# Reading a minibinder's interface with an AAA+ ATPase domain protein

The target is an AAA+ ATPase domain-containing protein from Bacillota: MMEPVEFSFTLSEEQKKAKQKRVAALIKQPQIKQWLKQYDQTAAFVEAHSGRFQDYCDVMKKCEHCQGISFCRQPMTGTRMELRYDGILQNVLVPCHYQIEQQKLYAHEKQYRQCDMPKSYLCVNLAKLDLKEESGEYKGVVMQVLQTIMDEDSSKGLYLWGKPGAGKSYLAAGMCNYFAKKKRSVSFVNVPKLISDLKMMFQEPLAMEAKLASIRHVDVLVLDDIGGESVTSWSRDDILLPILDGRMEGKKLTIFTSNYRMQELKEKWALGNGKQMEPMAAERLLERISTLSTEIFVKGNSRRK

The starting minibinder has 76 residues: MSFKMYARRSEDDDDDDFKPRRSRSNDRVVQFRFPGYNIRLEFDSKEDADEFLEAVDDDDFKLNIQLKVLQYVIER

In silico complex, binder last:
Amino acid sequence: MMEPVEFSFTLSEEQKKAKQKRVAALIKQPQIKQWLKQYDQTAAFVEAHSGRFQDYCDVMKKCEHCQGISFCRQPMTGTRMELRYDGILQNVLVPCHYQIEQQKLYAHEKQYRQCDMPKSYLCVNLAKLDLKEESGEYKGVVMQVLQTIMDEDSSKGLYLWGKPGAGKSYLAAGMCNYFAKKKRSVSFVNVPKLISDLKMMFQEPLAMEAKLASIRHVDVLVLDDIGGESVTSWSRDDILLPILDGRMEGKKLTIFTSNYRMQELKEKWALGNGKQMEPMAAERLLERISTLSTEIFVKGNSRRK
Amino acid sequence: MSFKMYARRSEDDDDDDFKPRRSRSNDRVVQFRFPGYNIRLEFDSKEDADEFLEAVDDDDFKLNIQLKVLQYVIER
């Protein structure tokens, strides 16, 4: 194995003049001046490391007048080289401010145990809703939503009902995002999907129980599109009822969205598969929902249909 | 009309009557209680504060102000 060989060399007069010209140009750059101030270094330090500072300036020029991450000119989108000094000068790849802002926009996603909503709904912020052109009726709904999330001493949620496209799931997602940003665990569960998924898990009883336990215990739960599922005695009595009982016992905030008002939903559950009326089973389920929530009608606004 | 809104957490009883009234110390300031909070609105002029106090009797305007307060508070 060959021993390493150290190399040294002396610059020519032409090379010294070129280096001095480059260093003079570098120390005039605002980003170099700011770097020197931050790390308490002088122009002599730039001279000692002129090639690395030139590379740094070239990288920073690619970010001048940048309009967003989709226009990124860096080799790795959303990242840039930064010079760090702590006794050793290091080239470090860091996220740009656009990448950091995007990461912050979705930072609360980690609080979701289940998230059966479009990814765009993670951006819903109830504090930033523009209500200027909304009806007084819709403003009243938003008022009740905001009052519900502000009431830290109550576990009574909302049953949001209305026609498809009225914005029920949008408002429920905003409630989830609020609590997720407050570091509470949240789940947004589509009820038809839940019932369908559980039918596919009959050979995985440990996985099924883990999913159901998560739903019973999560701090904030949305049961989205309740009444849209295939109704059977199993889905009603063996899946939904135990979930609601667990939520009531634990005093856990539970929000519902539905295309049906509660009375219509009771009739739907009483019919089941249409073979036999089961009005007592339907009443038991509705009683839990009424205990857990306040019913609110949501009219669509003119812009959401 | 424009104003700046400030809120302070209140430890007092929740006297939740929405009764905006002018500050005794500053005629450009309107104050009121909101559940869990004391709200302060700072206007650019005494005349703007006067306009607010007259407008707040309207139910639609009142609803809009209460919504702005709720949105401001939950952002915190």

The site is largely helical. The target's Leu126, Leu131, Val142, Met143, Leu146, Ile149, Met150 and Tyr178 form a hydrophobic surface, bordered by Lys128 and Lys139. The binder lays its second helix across it. Below, residues numbered up to 76 are the binder's, and higher numbers are the target's.

Every structure here is computed, as is every verdict that binding rises, falls or holds. Each variant is compared with the parent, the best design so far.

## The second helix and its neighbours

Which binds more tightly, the parent or a variant with Phe34 to Tyr, Asp57 to Lys and Leu63 to Phe?

Prediction: Neither; they look about equivalent. Phe63 rests on Lys139 and Met143, as leucine does, so an aromatic ring appears to fit. Position 34 only grazes the target, and 57 makes no lasting contact. The parent stays.

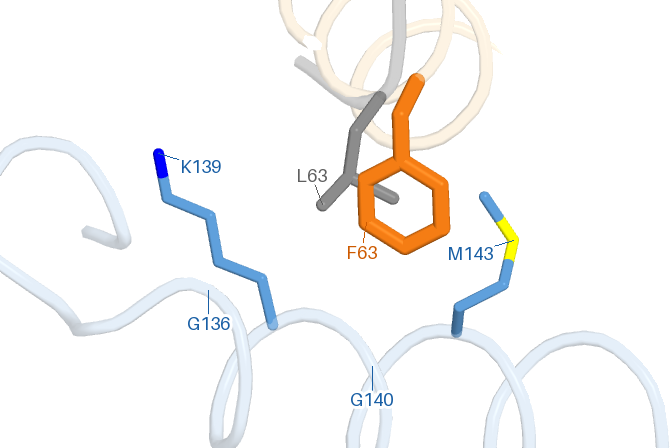
Leu63 to Phe beside Lys139 and Met143, with the old side chain gray, the new one orange and target residues blue. Each close-up shows one of several predicted models, with close polar atoms joined by dashes; only those that persist from model to model count as bonds in the text.

Do Leu63 to Trp, Gln71 to Tyr and Val73 to Met tighten or loosen the modelled complex?

Prediction: They loosen it greatly, leaving no reliable pose. The parent's Gln71 hydrogen-bonds to the backbone of Leu126 and Leu129, which tyrosine probably cannot reproduce. Extra bulk at 63 and 73 may contribute.

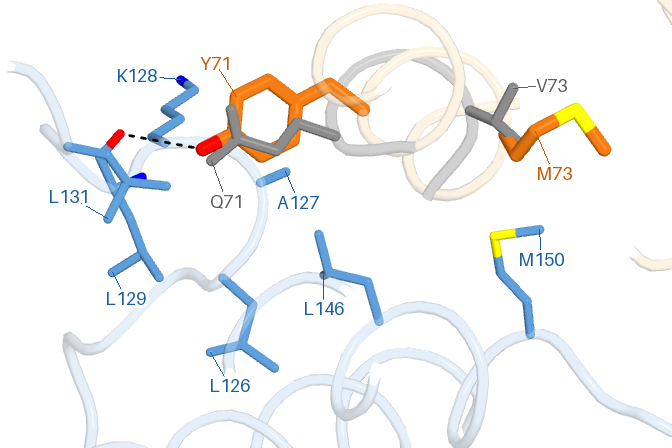
Gln71 to Tyr and Val73 to Met, with Leu126, Leu129 and Met150.

Do Leu70 to Ile, Gln71 to Asn and Ile74 to Lys undermine what the parent does well?

Prediction: Yes, severely; the binder cannot be placed with confidence. Ile74 normally nestles among Leu126, Ala127, Ile149, Met150 and Tyr178, where a charge should be costly. Asparagine may also fall short of Gln71's backbone partners, and isoleucine reshapes the packing at 70.

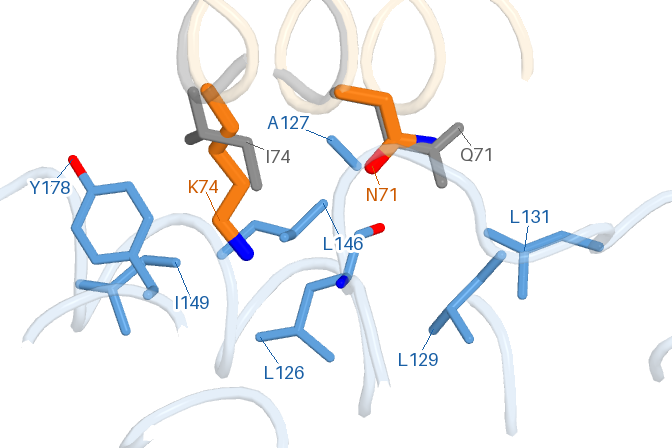
Ile74 to Lys and Gln71 to Asn near Leu126, Ile149 and Tyr178, overlaid on the parent's pose.

Is a variant with Gln66 to Asn, Val73 to Phe and Arg76 to Gly a tighter or looser binder?

Prediction: Much looser, with no dependable pose. In the parent, Gln66 leans on Met143 and Val73 on Met150, while Arg76 has no stable partner. Shortening one contact residue and enlarging the other could spoil the fit, though the cause is unresolved.

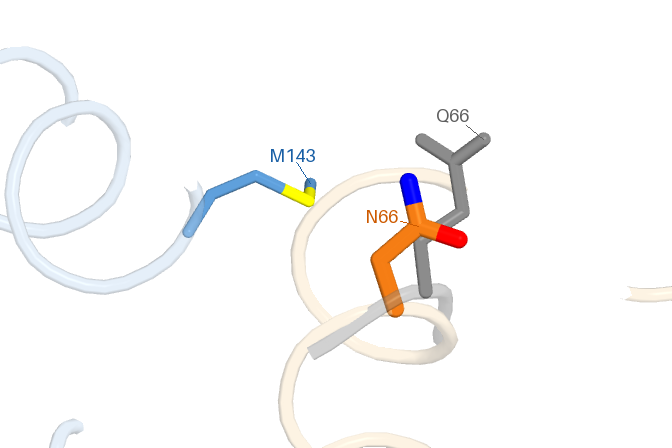
Gln66 to Asn beside Met143, overlaid on the parent's pose.

Would we regret ordering Lys19 to Arg, Asn64 to Ser and Val73 to Leu?

Prediction: No, binding improves. Ser64 preserves the hydrogen bond to Lys139, and Asp60 gains a salt bridge to that lysine. Leu73 still covers Met150, and leucine generally suits a helix better than valine. Position 19 stays clear of the target. No replacement earns sole credit, and all three enter the new parent.

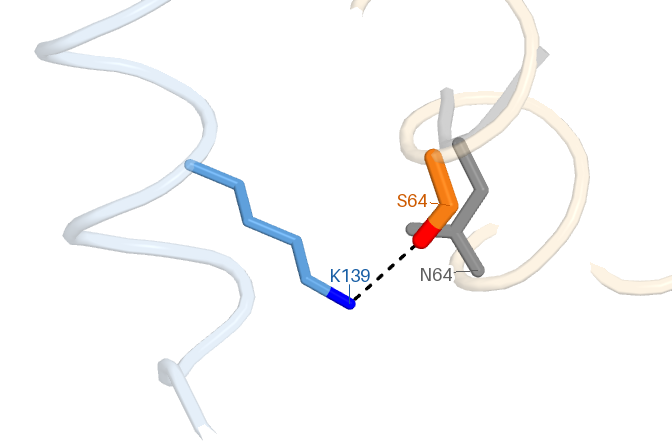
Asn64 to Ser beside Lys139.

## Around position 70 and the helix ends

Which holds the target more tightly, this parent or a variant with Leu63 to Phe, Leu70 to Tyr and Gln71 to Ile?

Prediction: The parent, by far; the variant finds no convincing pose. Phe63 was tolerated earlier, so suspicion falls on the others. Tyrosine may crowd Met143 and Leu146, where Leu70 sits, and isoleucine's side chain cannot make Gln71's hydrogen bonds.

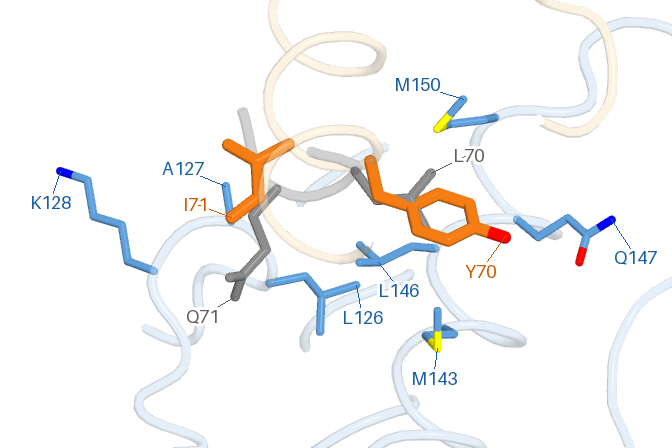
Leu70 to Tyr and Gln71 to Ile, with Leu126, Met143 and Leu146.

Does the modelled complex tighten or loosen with Leu70 to Pro, Glu75 to Val and Arg76 to Lys?

Prediction: It loosens sharply, and the pose becomes uncertain. Proline lacks a backbone amide hydrogen and probably disrupts the helix at the heart of the interface. Valine also cannot form Glu75's salt bridge to Lys128. The parent's Arg76 merely brushes Lys182.

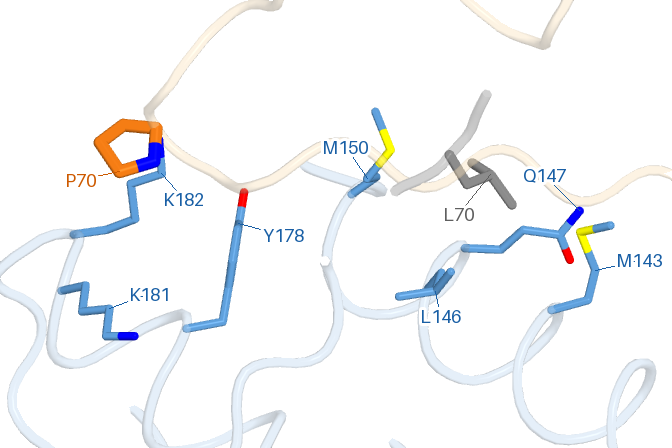
Leu70 to Pro near Met143 and Leu146, overlaid on the parent's pose.

Do Tyr37 to Trp, Leu70 to Ile and Leu73 to His undercut the parent?

Prediction: Yes, heavily, and no trustworthy pose emerges. Isoleucine branches close to the backbone and may not match Leu70's fit against Met143 and Leu146. Polar histidine seems a poorer partner for Met150, which Tyr37 only skims in the parent.

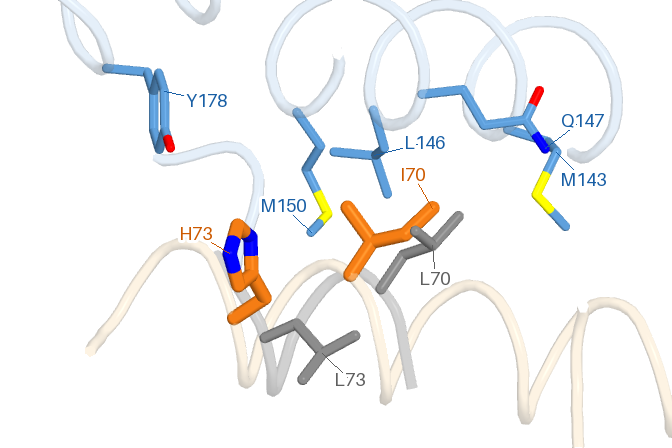
Leu70 to Ile and Leu73 to His near Leu146 and Met150, overlaid on the parent's pose.

Relative to the parent, is binding tighter or looser with Leu63 to Pro, Ile74 to Leu and Glu75 to Leu?

Prediction: Far looser. Pro63 gives up Gly136 and Lys139 and hardly reaches Met143. The Asp60 salt bridge and Gln66 packing also vanish, suggesting a disturbed helix start. Leu74 trades Leu126 for Leu146, while Leu75 touches Lys128 but cannot pair with its charge.

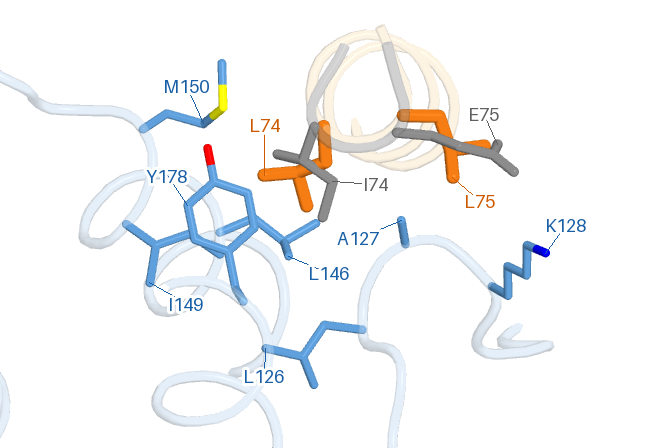
Ile74 to Leu and Glu75 to Leu, with Leu126, Lys128 and Leu146.

## The Lys139 edge and the Met150 flank

Would Arg19 to Ser, Ser64 to Asp and Arg76 to Asn be an order to regret?

Prediction: Not really; binding is about unchanged. Asp64 turns a hydrogen bond with Lys139 into a salt bridge, but Asp60 loses its own, so the exchange may cancel out. Neither Ser19 nor Asn76 engages the target steadily. The parent stays.

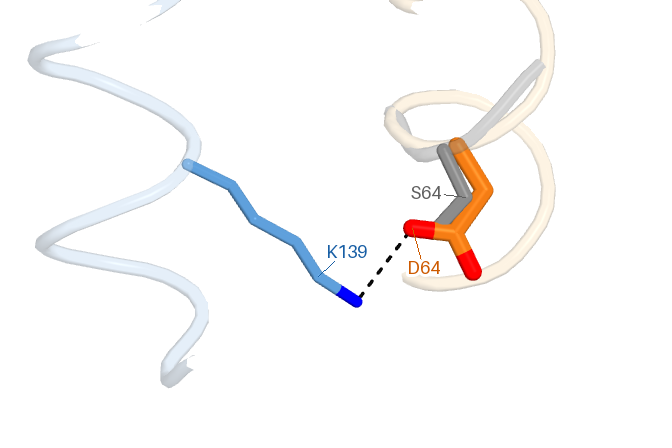
Ser64 to Asp beside Lys139.

Set Gln66 to His, Leu70 to Thr and Leu73 to Ile against the parent: which binds more tightly?

Prediction: The parent, by a wide margin; the variant's placement is unreliable. Small, polar threonine probably leaves Met143 and Leu146 poorly covered. The other replacements alter side chains that rest on Met143 and Met150, so they may share the blame.

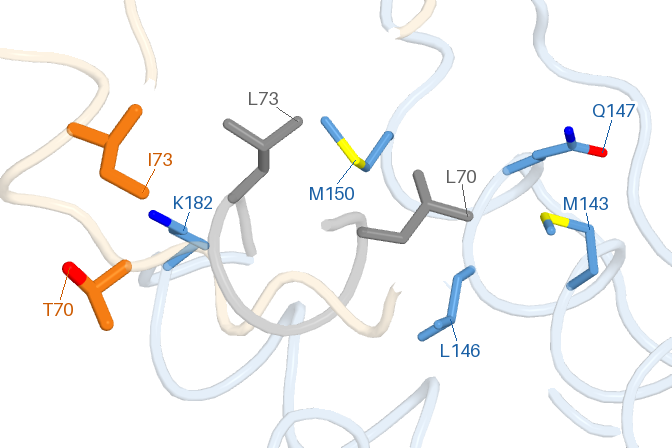
Leu70 to Thr and Leu73 to Ile near Met143, Leu146 and Met150, overlaid on the parent's pose.

In the model, do Leu67 to Gln, Leu73 to Phe and Ile74 to Leu tighten or loosen the complex?

Prediction: They loosen it, and the binder shifts. Position 67 leaves Leu131, Lys139, Val142 and Met143 to hydrogen-bond with the backbone of Leu126 and Leu129, Gln71's partners in the parent. Leu74 moves to Tyr178 and Lys181, and Phe73 makes a backbone hydrogen bond with Lys182.

Phe34 and Pro35 reach Met150, but Ser64 loses Lys139, Gln66 and Leu70 lose Met143, and Asp13 nears the like-charged Asp153. The helix appears to slide, exchanging hydrophobic burial for polar bonds.

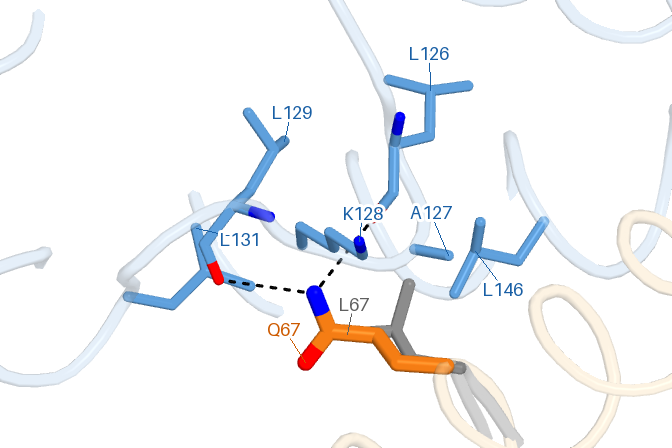
Leu67 to Gln near Leu126, Leu129 and Leu131, with the parent overlaid on the new pose.

Do Asp60 to Asn, Leu73 to Trp and Glu75 to Met weaken the parent's hold?

Prediction: Yes, drastically, with no credible pose. The acids that pair with Lys139 and Lys128 disappear together, and tryptophan may be too large beside Met150. These effects cannot be separated here.

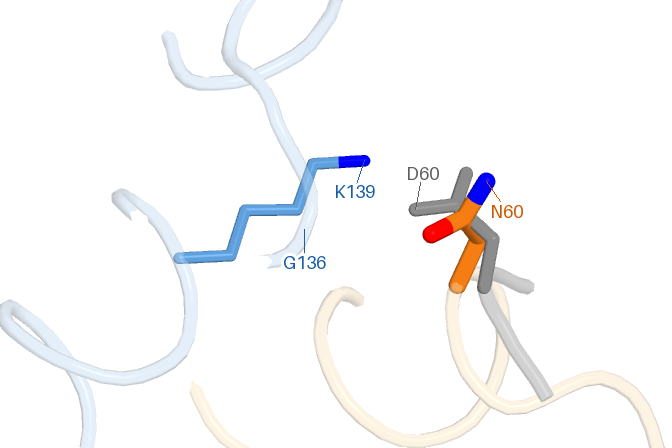
Asp60 to Asn near Gly136 and Lys139, overlaid on the parent's pose.

Is the variant with Pro35 to Met, Leu63 to Gln and Ser64 to Asp a tighter or looser binder?

Prediction: Tighter. Met35 reaches Gln147 and Met150 from a loop position that had no steady contact. Gln63 keeps leucine's packing on Lys139 and Met143 and hydrogen-bonds to the Gly136 backbone. Tyr37 also settles onto Met150, and Leu70 onto Gln147.

Asp64 again takes over Asp60's salt bridge. That exchange accompanied no gain before, so Met35 and Gln63 are the likelier contributors. All three pass into the new parent.

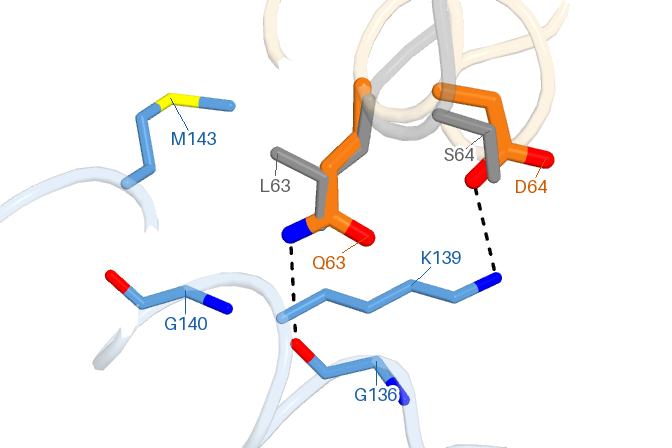
Leu63 to Gln and Ser64 to Asp, with Gly136, Lys139 and Met143.

Would we be sorry to order Glu11 to Thr, Ser25 to Asp and Glu75 to Ala?

Prediction: Not really; binding stays about level. Ala75 loses the Lys128 salt bridge and only grazes Ala127, and Met35 slips off Met150. Positions 11 and 25 remain without steady partners. The bridge therefore seems dispensable here, and probably does not alone explain the earlier losses involving position 75. The parent stays.

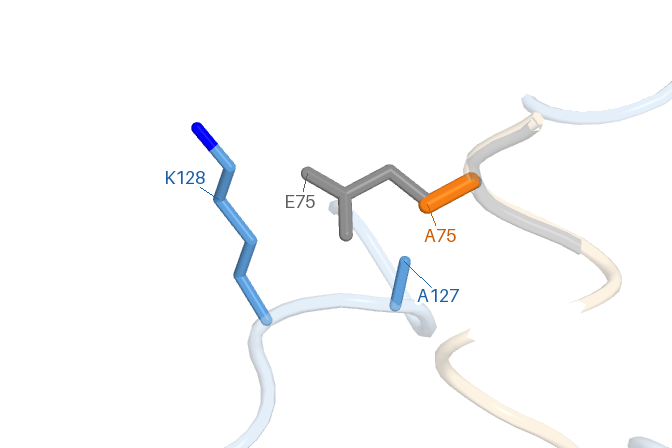
Glu75 to Ala beside Ala127 and Lys128.

## What the target wants

The best design overall is this: MSFKMYARRSEDDDDDDFRPRRSRSNDRVVQFRFMGYNIRLEFDSKEDADEFLEAVDDDDFKQDIQLKVLQYLIER

It carries Lys19 to Arg, Pro35 to Met, Leu63 to Gln, Asn64 to Asp and Val73 to Leu. It is predicted to bind far better than the start, through a confidently modelled interface that also pairs Arg9 with Glu152.

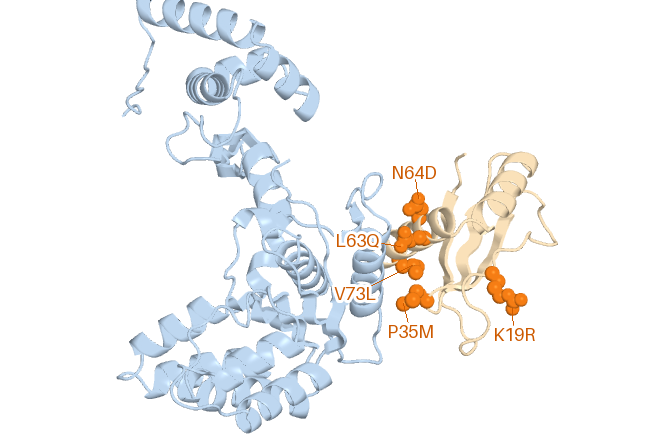
The final complex, with the target pale blue, the binder pale orange and side chains that differ from the start as orange spheres.

The predictions favor a hydrophobic stripe of Leu67, Leu70 and Ile74, with Gln71 bonding to the backbone of Leu126 and Leu129. Every variant altering any of these fares worse, although always with other replacements alongside.

Around that core, they favor a medium aliphatic side chain such as Leu73, joined by Met35 and Tyr37, against Met150. At the other end, they favor glutamine at 63, which both packs and hydrogen-bonds, and an acid at 60 or 64 facing Lys139. Glu75 appears optional.

They argue against proline in the binding helix, polar or charged replacements in the stripe, isoleucine or tyrosine at 70, and aromatic rings at 73.